Researcher: An aspartate wedged between a glutamine and an arginine marks this site on the target, an HTH cro/C1-type domain-containing protein.

The target sequence is: MSNNISKSNIAKNMKKLRQEKGISQDRLSKLADLSLNTVVNIETGNNPNPTIETLEKITKALEVSIDELLTLKNK

The starting minibinder is: SSNLSKAEKEEIRESIGYGMDDLMSETVEKVQEIIQKRMEAVEAAGGEDEEEQLKRLQQILDSLVSIIVGAFKAIKDAIFDQVVAFLSQ

Folding the sequences together gives this model.
């Protein structure tokens, strides 16, 4: 199964957005009120389908919209 | 006494964590590749217990990720403690 369009984008986009803010995965987990395991699992692609609640927590912490997280296409 | 503020300690902790994130993620990704390769073999075989085998492999992967994250946290905490101790002398 190909999950390389939207789900691959979540992992890559989340990492990129977090690194642009200059924060560690641990700090993102605290800002988003998520476990560090959850953040790592999303950024590595182990959880390609985080819940909407999880995505909302991440986007609030990163100060971006869900659209930006799902569709960021920087090359 | 030479005391680091709460903010200074937080910055040290963040710098250590940020420096190690890529290594931790690469380690998780390598283990993930090993398990996913096994999952693909299970799917190709298509046996009657395919779903149960895939579930067990996912459980193994989740456990390995937790071990890796915990190990890196322990390393980060040890480095943090030593850096703070040296700077507080």

Modeller: All structures and binding effects here are computed estimates, untested by experiment. Each variant carries swaps in the binder and is compared with the working design, the best so far.

Researcher: How would you categorise p.Val65Glu, in helix 2?

Modeller: Predicted to be affinity-reducing. It puts a charge in place of a small hydrophobic side chain, but neither the start nor this variant docks reliably, so contacts cannot explain the drop.

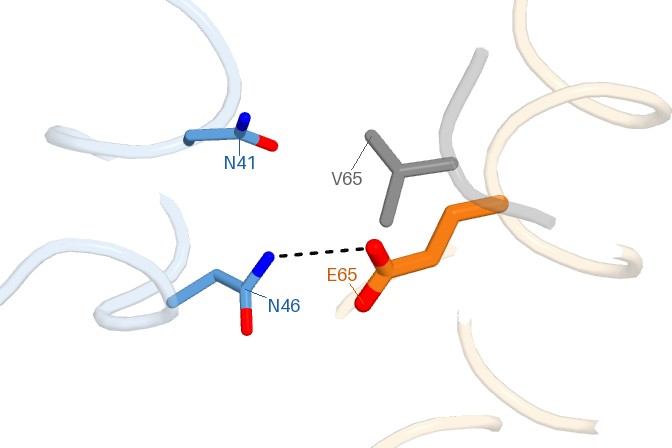
Binder swap p.Val65Glu, old side chain gray and new orange, with target Asn41 and Asn46 in blue. Each close-up shows one of several predicted models, with close polar atoms joined by dashes; a bond that most other predictions lack is treated as absent in the text.

Researcher: Is p.Ser25Thr with p.Val69Ile harmful or helpful?

Modeller: Neither, by the predictions. Each adds a carbon, in helices 1 and 2 respectively, with little change in chemistry. The binder's placement remains uncertain.

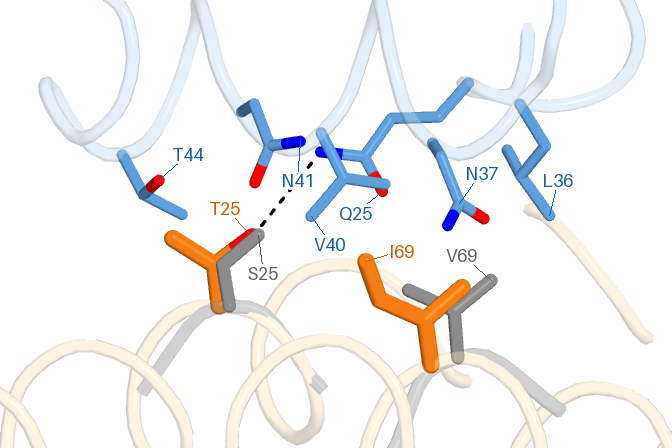
Swaps p.Ser25Thr and p.Val69Ile, with target Gln25, Leu36, Val40 and Thr44.

Researcher: Does p.Glu14Gln make the binder less effective?

Modeller: Yes, less effective, as modelled. Helix 1 loses a negative charge while the side chain keeps its size. That charge may matter, though neither structure reliably shows a partner.

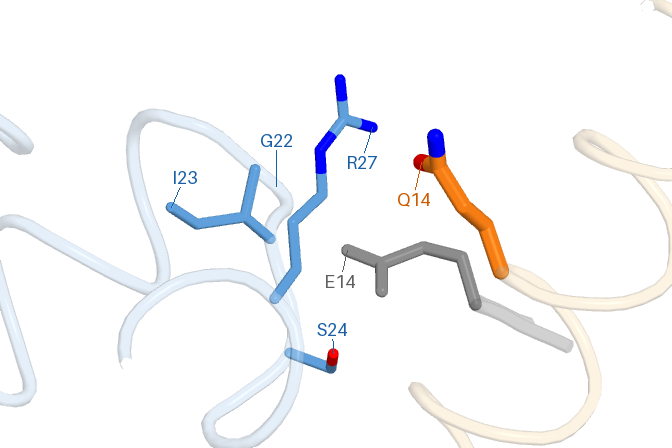
Swap p.Glu14Gln, with target Ser24 and Arg27.

Researcher: Is complex formation favoured or disfavoured by p.Met24Tyr?

Modeller: Disfavoured in the predictions. A rigid ring may fit this part of helix 1 less easily than flexible methionine, but there is no trustworthy pose to check.

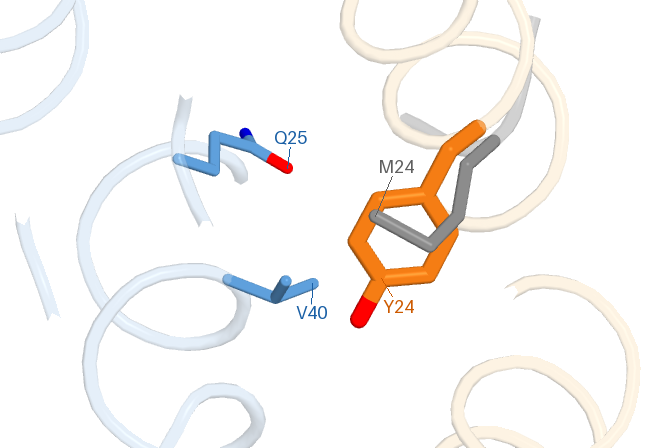
Swap p.Met24Tyr, with target Gln25 and Val40.

Researcher: Frankly, is p.Asp21Tyr with p.Val69Met bad news?

Modeller: Yes, predicted binding suffers. Helix 1 loses a charge and both helices gain bulk. With the swaps paired and docking unresolved, neither can take the blame.

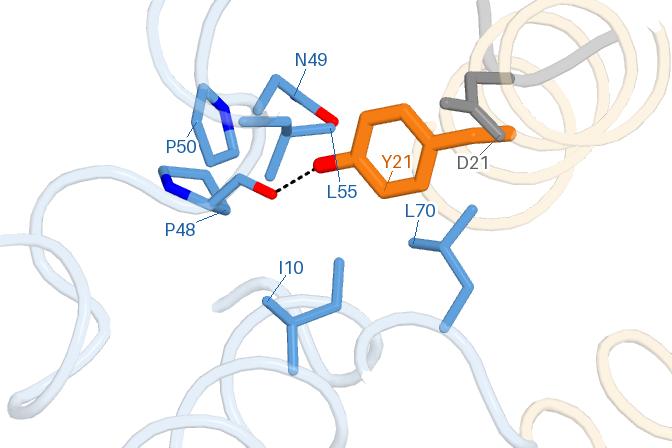
Swap p.Asp21Tyr, the old binder laid onto the new pose, with target Pro48, Asn49 and Pro50.

Researcher: Which category fits p.Tyr18Phe?

Modeller: Affinity-neutral, as computed. This helix 1 residue keeps its ring and loses its hydroxyl, with no dependable contacts before or after.

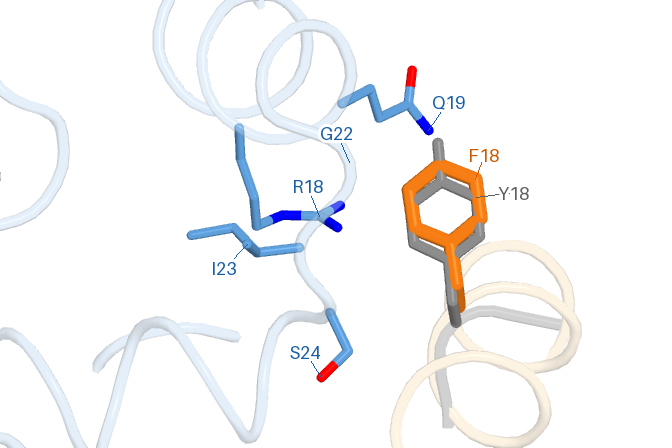
Swap p.Tyr18Phe, with target Gln19, Gly22, Ile23 and Ser24.

Researcher: Does p.Gln32Lys help or harm?

Modeller: Neither, the predictions suggest. Trading a neutral amide for a positive charge further along helix 1 leaves the binding arrangement unsettled.

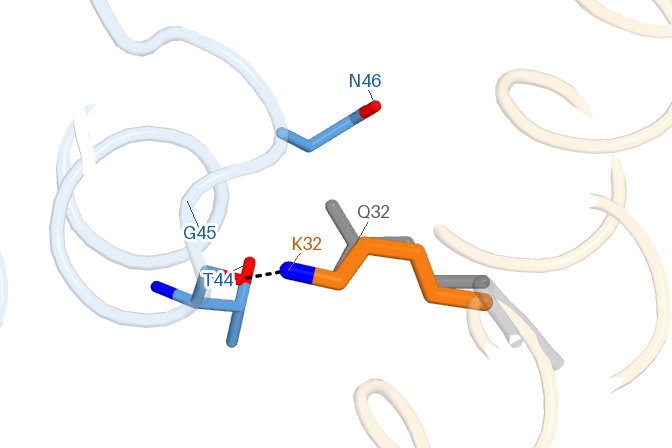
Swap p.Gln32Lys, with target Thr44, Gly45 and Asn46.

Researcher: Does p.Gln32Phe render the binder less effective?

Modeller: No, it is expected to be about equally effective. An aromatic ring here settles the docking no better than lysine does.

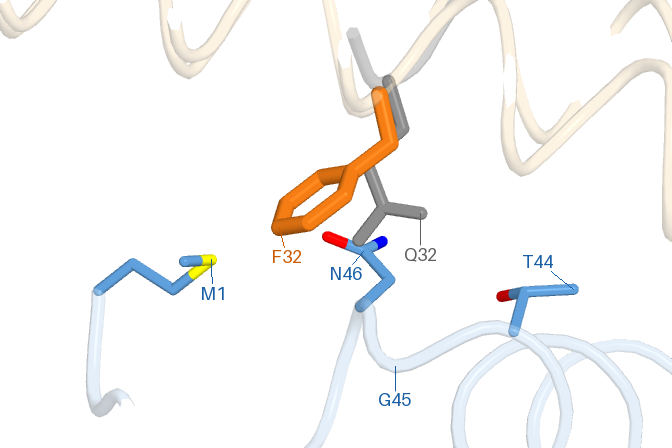
Swap p.Gln32Phe, with target Thr44, Gly45 and Asn46.

Researcher: Does pairing p.Gln32Phe with p.Val65Leu favour or disfavour the complex?

Modeller: Neither; predicted formation is essentially unaffected. Extra hydrophobic bulk on both helices yields no convincing interface, and the start remains the working design.

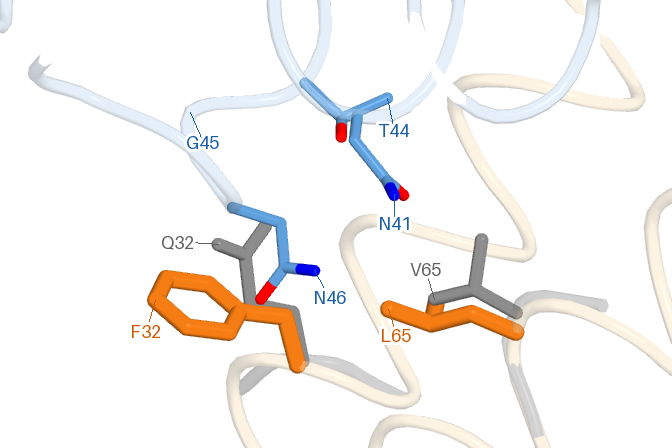
Swaps p.Gln32Phe and p.Val65Leu, with target Asn41, Thr44 and Asn46.

Researcher: Plainly, is p.Ser25Asn bad news?

Modeller: No, good news: predicted binding rises sharply, and this becomes the working design. The binder now has a well-defined pose. Its Asn25, in helix 1, hydrogen-bonds to target Gln25 and Glu43 and rests against target Thr44.

Asparagine reaches further than serine, and its amide offers separate donor and acceptor groups. That probably lets it bridge two polar partners, which would also explain why threonine, with its short reach, brings no gain in the earlier pair.

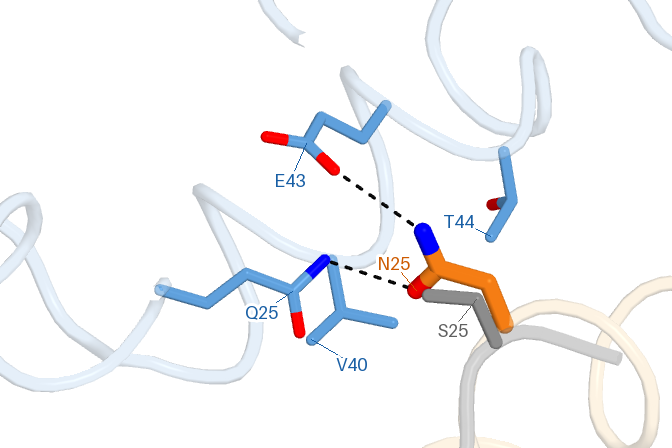
Swap p.Ser25Asn, with target Gln25, Val40, Glu43 and Thr44.

Researcher: How would you classify p.Glu40Asp?

Modeller: Predicted to be affinity-neutral, so it is not kept. Neither acid makes lasting contact with the target from this helix 1 position. Elsewhere, binder Gln32 loses its hydrogen bond to target Thr44, at no evident cost.

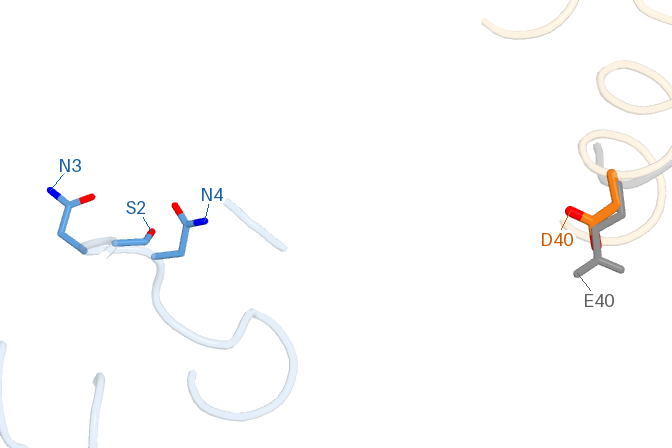
Swap p.Glu40Asp, with target Ser2, Asn3 and Asn4.

Researcher: Is p.Arg38Gln with p.Val65Ile harmful or helpful?

Modeller: Helpful, as modelled, and both carry forward. In helix 2, binder Val65 only grazes target Val40, Asn41 and Asn46, whereas Ile65 sits against Asn46 in a target loop. Its extra carbon may improve the fit.

Binder position 38, in helix 1, has no persistent target contact either way, but removing its charge could act indirectly, so neither swap gets sole credit. The gain comes despite binder Glu29 losing its contact with target Thr44.

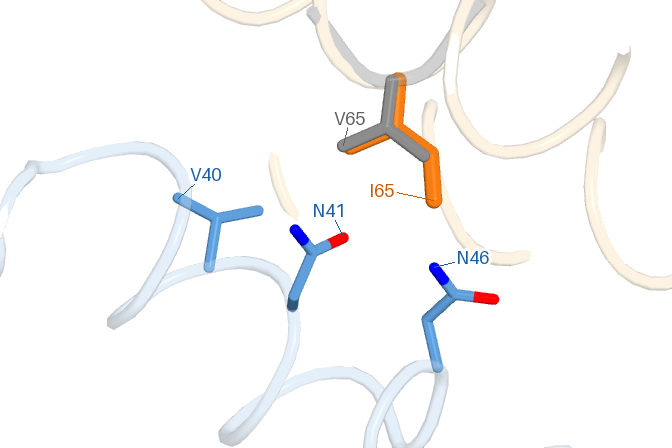
Swap p.Val65Ile, with target Val40, Asn41 and Asn46.

Researcher: Does p.Gly17Asn leave the binder less effective?

Modeller: No, more effective in the predictions, and it joins the working design. Binder Gly17, in helix 1, merely brushes target Ser24, while Asn17 lies against target Asp26. A neutral polar side chain plausibly fills a gap beside that acid, and replacing glycine may steady the helix.

There are apparent costs. Binder Asp21 now sits near the like charge of target Asp26, and binder Glu14 and Met24 lose their packing against target Ile23 and Val40, respectively.

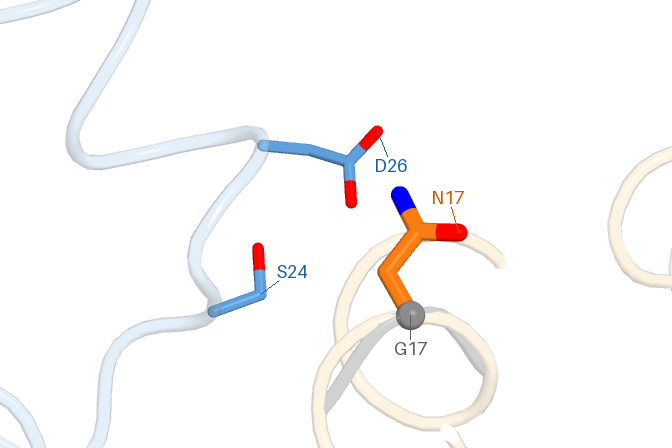
Swap p.Gly17Asn, with target Ser24 and Asp26.

Researcher: Is complex formation favoured or disfavoured by p.Asp21Tyr alone?

Modeller: Strongly disfavoured, as computed, so aspartate stays. From helix 1, binder Asp21 forms a salt bridge with target Arg18, hydrogen-bonds to the backbone of target Gln25, and nestles against target Ser24 and Gln25. With tyrosine, the binder no longer docks reliably.

A bulky neutral ring cannot replace that salt bridge and may crowd the backbone. Those losses seem to outweigh any relief from repulsion by target Asp26. The earlier pair containing this swap also fares worse.

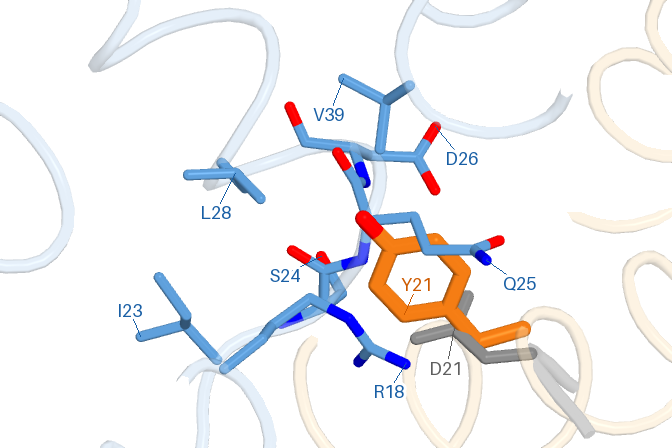
Swap p.Asp21Tyr, the variant laid onto the earlier design's pose, with target Arg18, Ser24, Gln25 and Asp26.

Researcher: Honestly, is p.Gln58Lys bad news?

Modeller: No, it is neutral news for predicted binding, and glutamine stays. Binder Gln58, in helix 2, hydrogen-bonds to target Asn46, which lysine hardly contacts. Meanwhile, binder Met24 regains its packing against target Val40. Either the changes offset each other, or that hydrogen bond may contribute little.

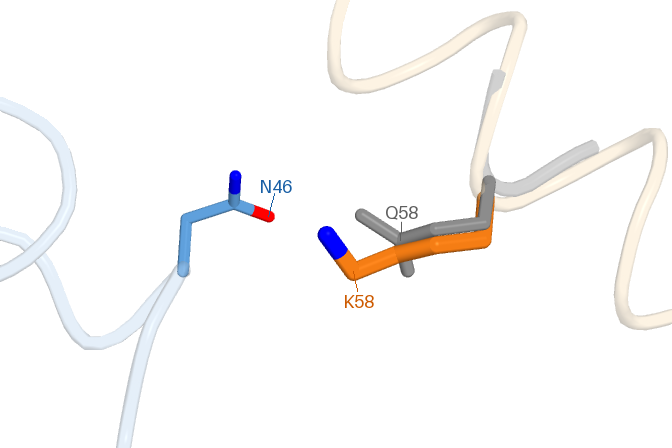
Swap p.Gln58Lys, with target Asn46.

Researcher: How would you categorise p.Tyr18Phe in this working design?

Modeller: Affinity-neutral again in the predictions, and not kept. Both rings lie against target Gln19 and the target loop of Gly22, Ile23 and Ser24, suggesting that the hydroxyl is dispensable. Added packing of binder Asp21 against target Arg18, and binder Met24 against target Val40, brings no clear benefit.

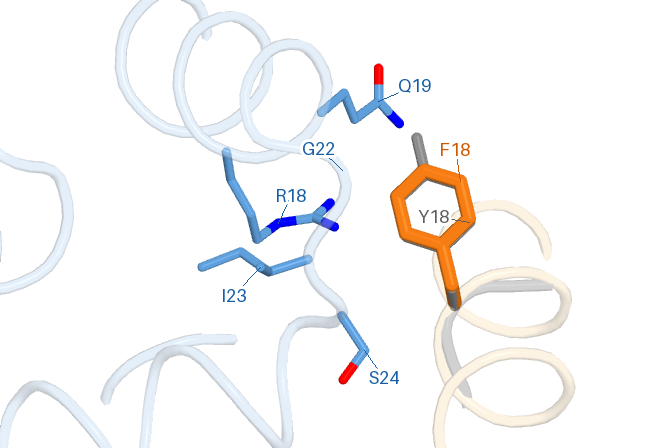
Swap p.Tyr18Phe, with target Arg18, Gln19, Gly22, Ile23 and Ser24.

Researcher: Which design ranks best overall?

Modeller: The one carrying p.Gly17Asn, p.Ser25Asn, p.Arg38Gln and p.Val65Ile. It is predicted to bind far better than the start, with a confidently modelled interface.

Its sequence is: SSNLSKAEKEEIRESINYGMDDLMNETVEKVQEIIQKQMEAVEAAGGEDEEEQLKRLQQILDSLISIIVGAFKAIKDAIFDQVVAFLSQ

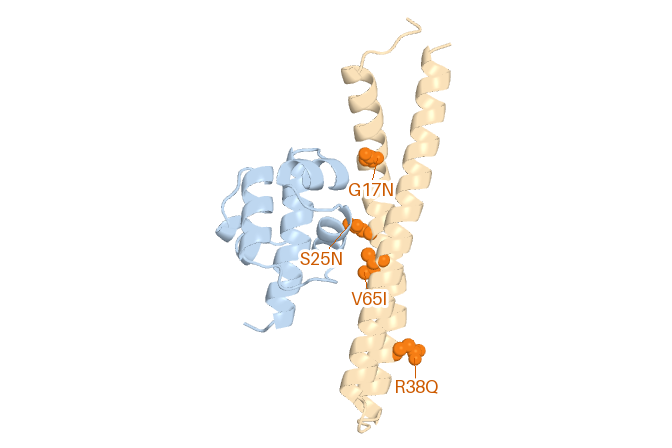
The final complex, target pale blue and binder pale orange, with side chains that differ from the start as orange spheres.

Researcher: What does this target want from a binder?

Modeller: The predictions favour a largely polar face on helix 1. The clearest preferences are for binder Asn25, bridging target Gln25 and Glu43, and a compact acid at binder position 21, facing target Arg18. Asparagine outperforms glycine at binder position 17, and either tyrosine or phenylalanine serves at 18.

Around these, binder Glu14 hydrogen-bonds to target Ser24, while binder Glu11 and Asp22 form salt bridges with target Arg27 and Lys15, respectively. On helix 2, binder Ile65 meets target Asn46, binder Val69 covers target Leu36, Asn37 and Val40, and binder Lys76 pairs with target Asp26. These contacts suggest complementary charges around modest hydrophobic side chains, though their individual contributions are less certain.

The predictions argue most against tyrosine at binder position 21. More tentatively, because those poses are uncertain, they also disfavour an acid at binder position 65, tyrosine at 24 and losing the charge at 14.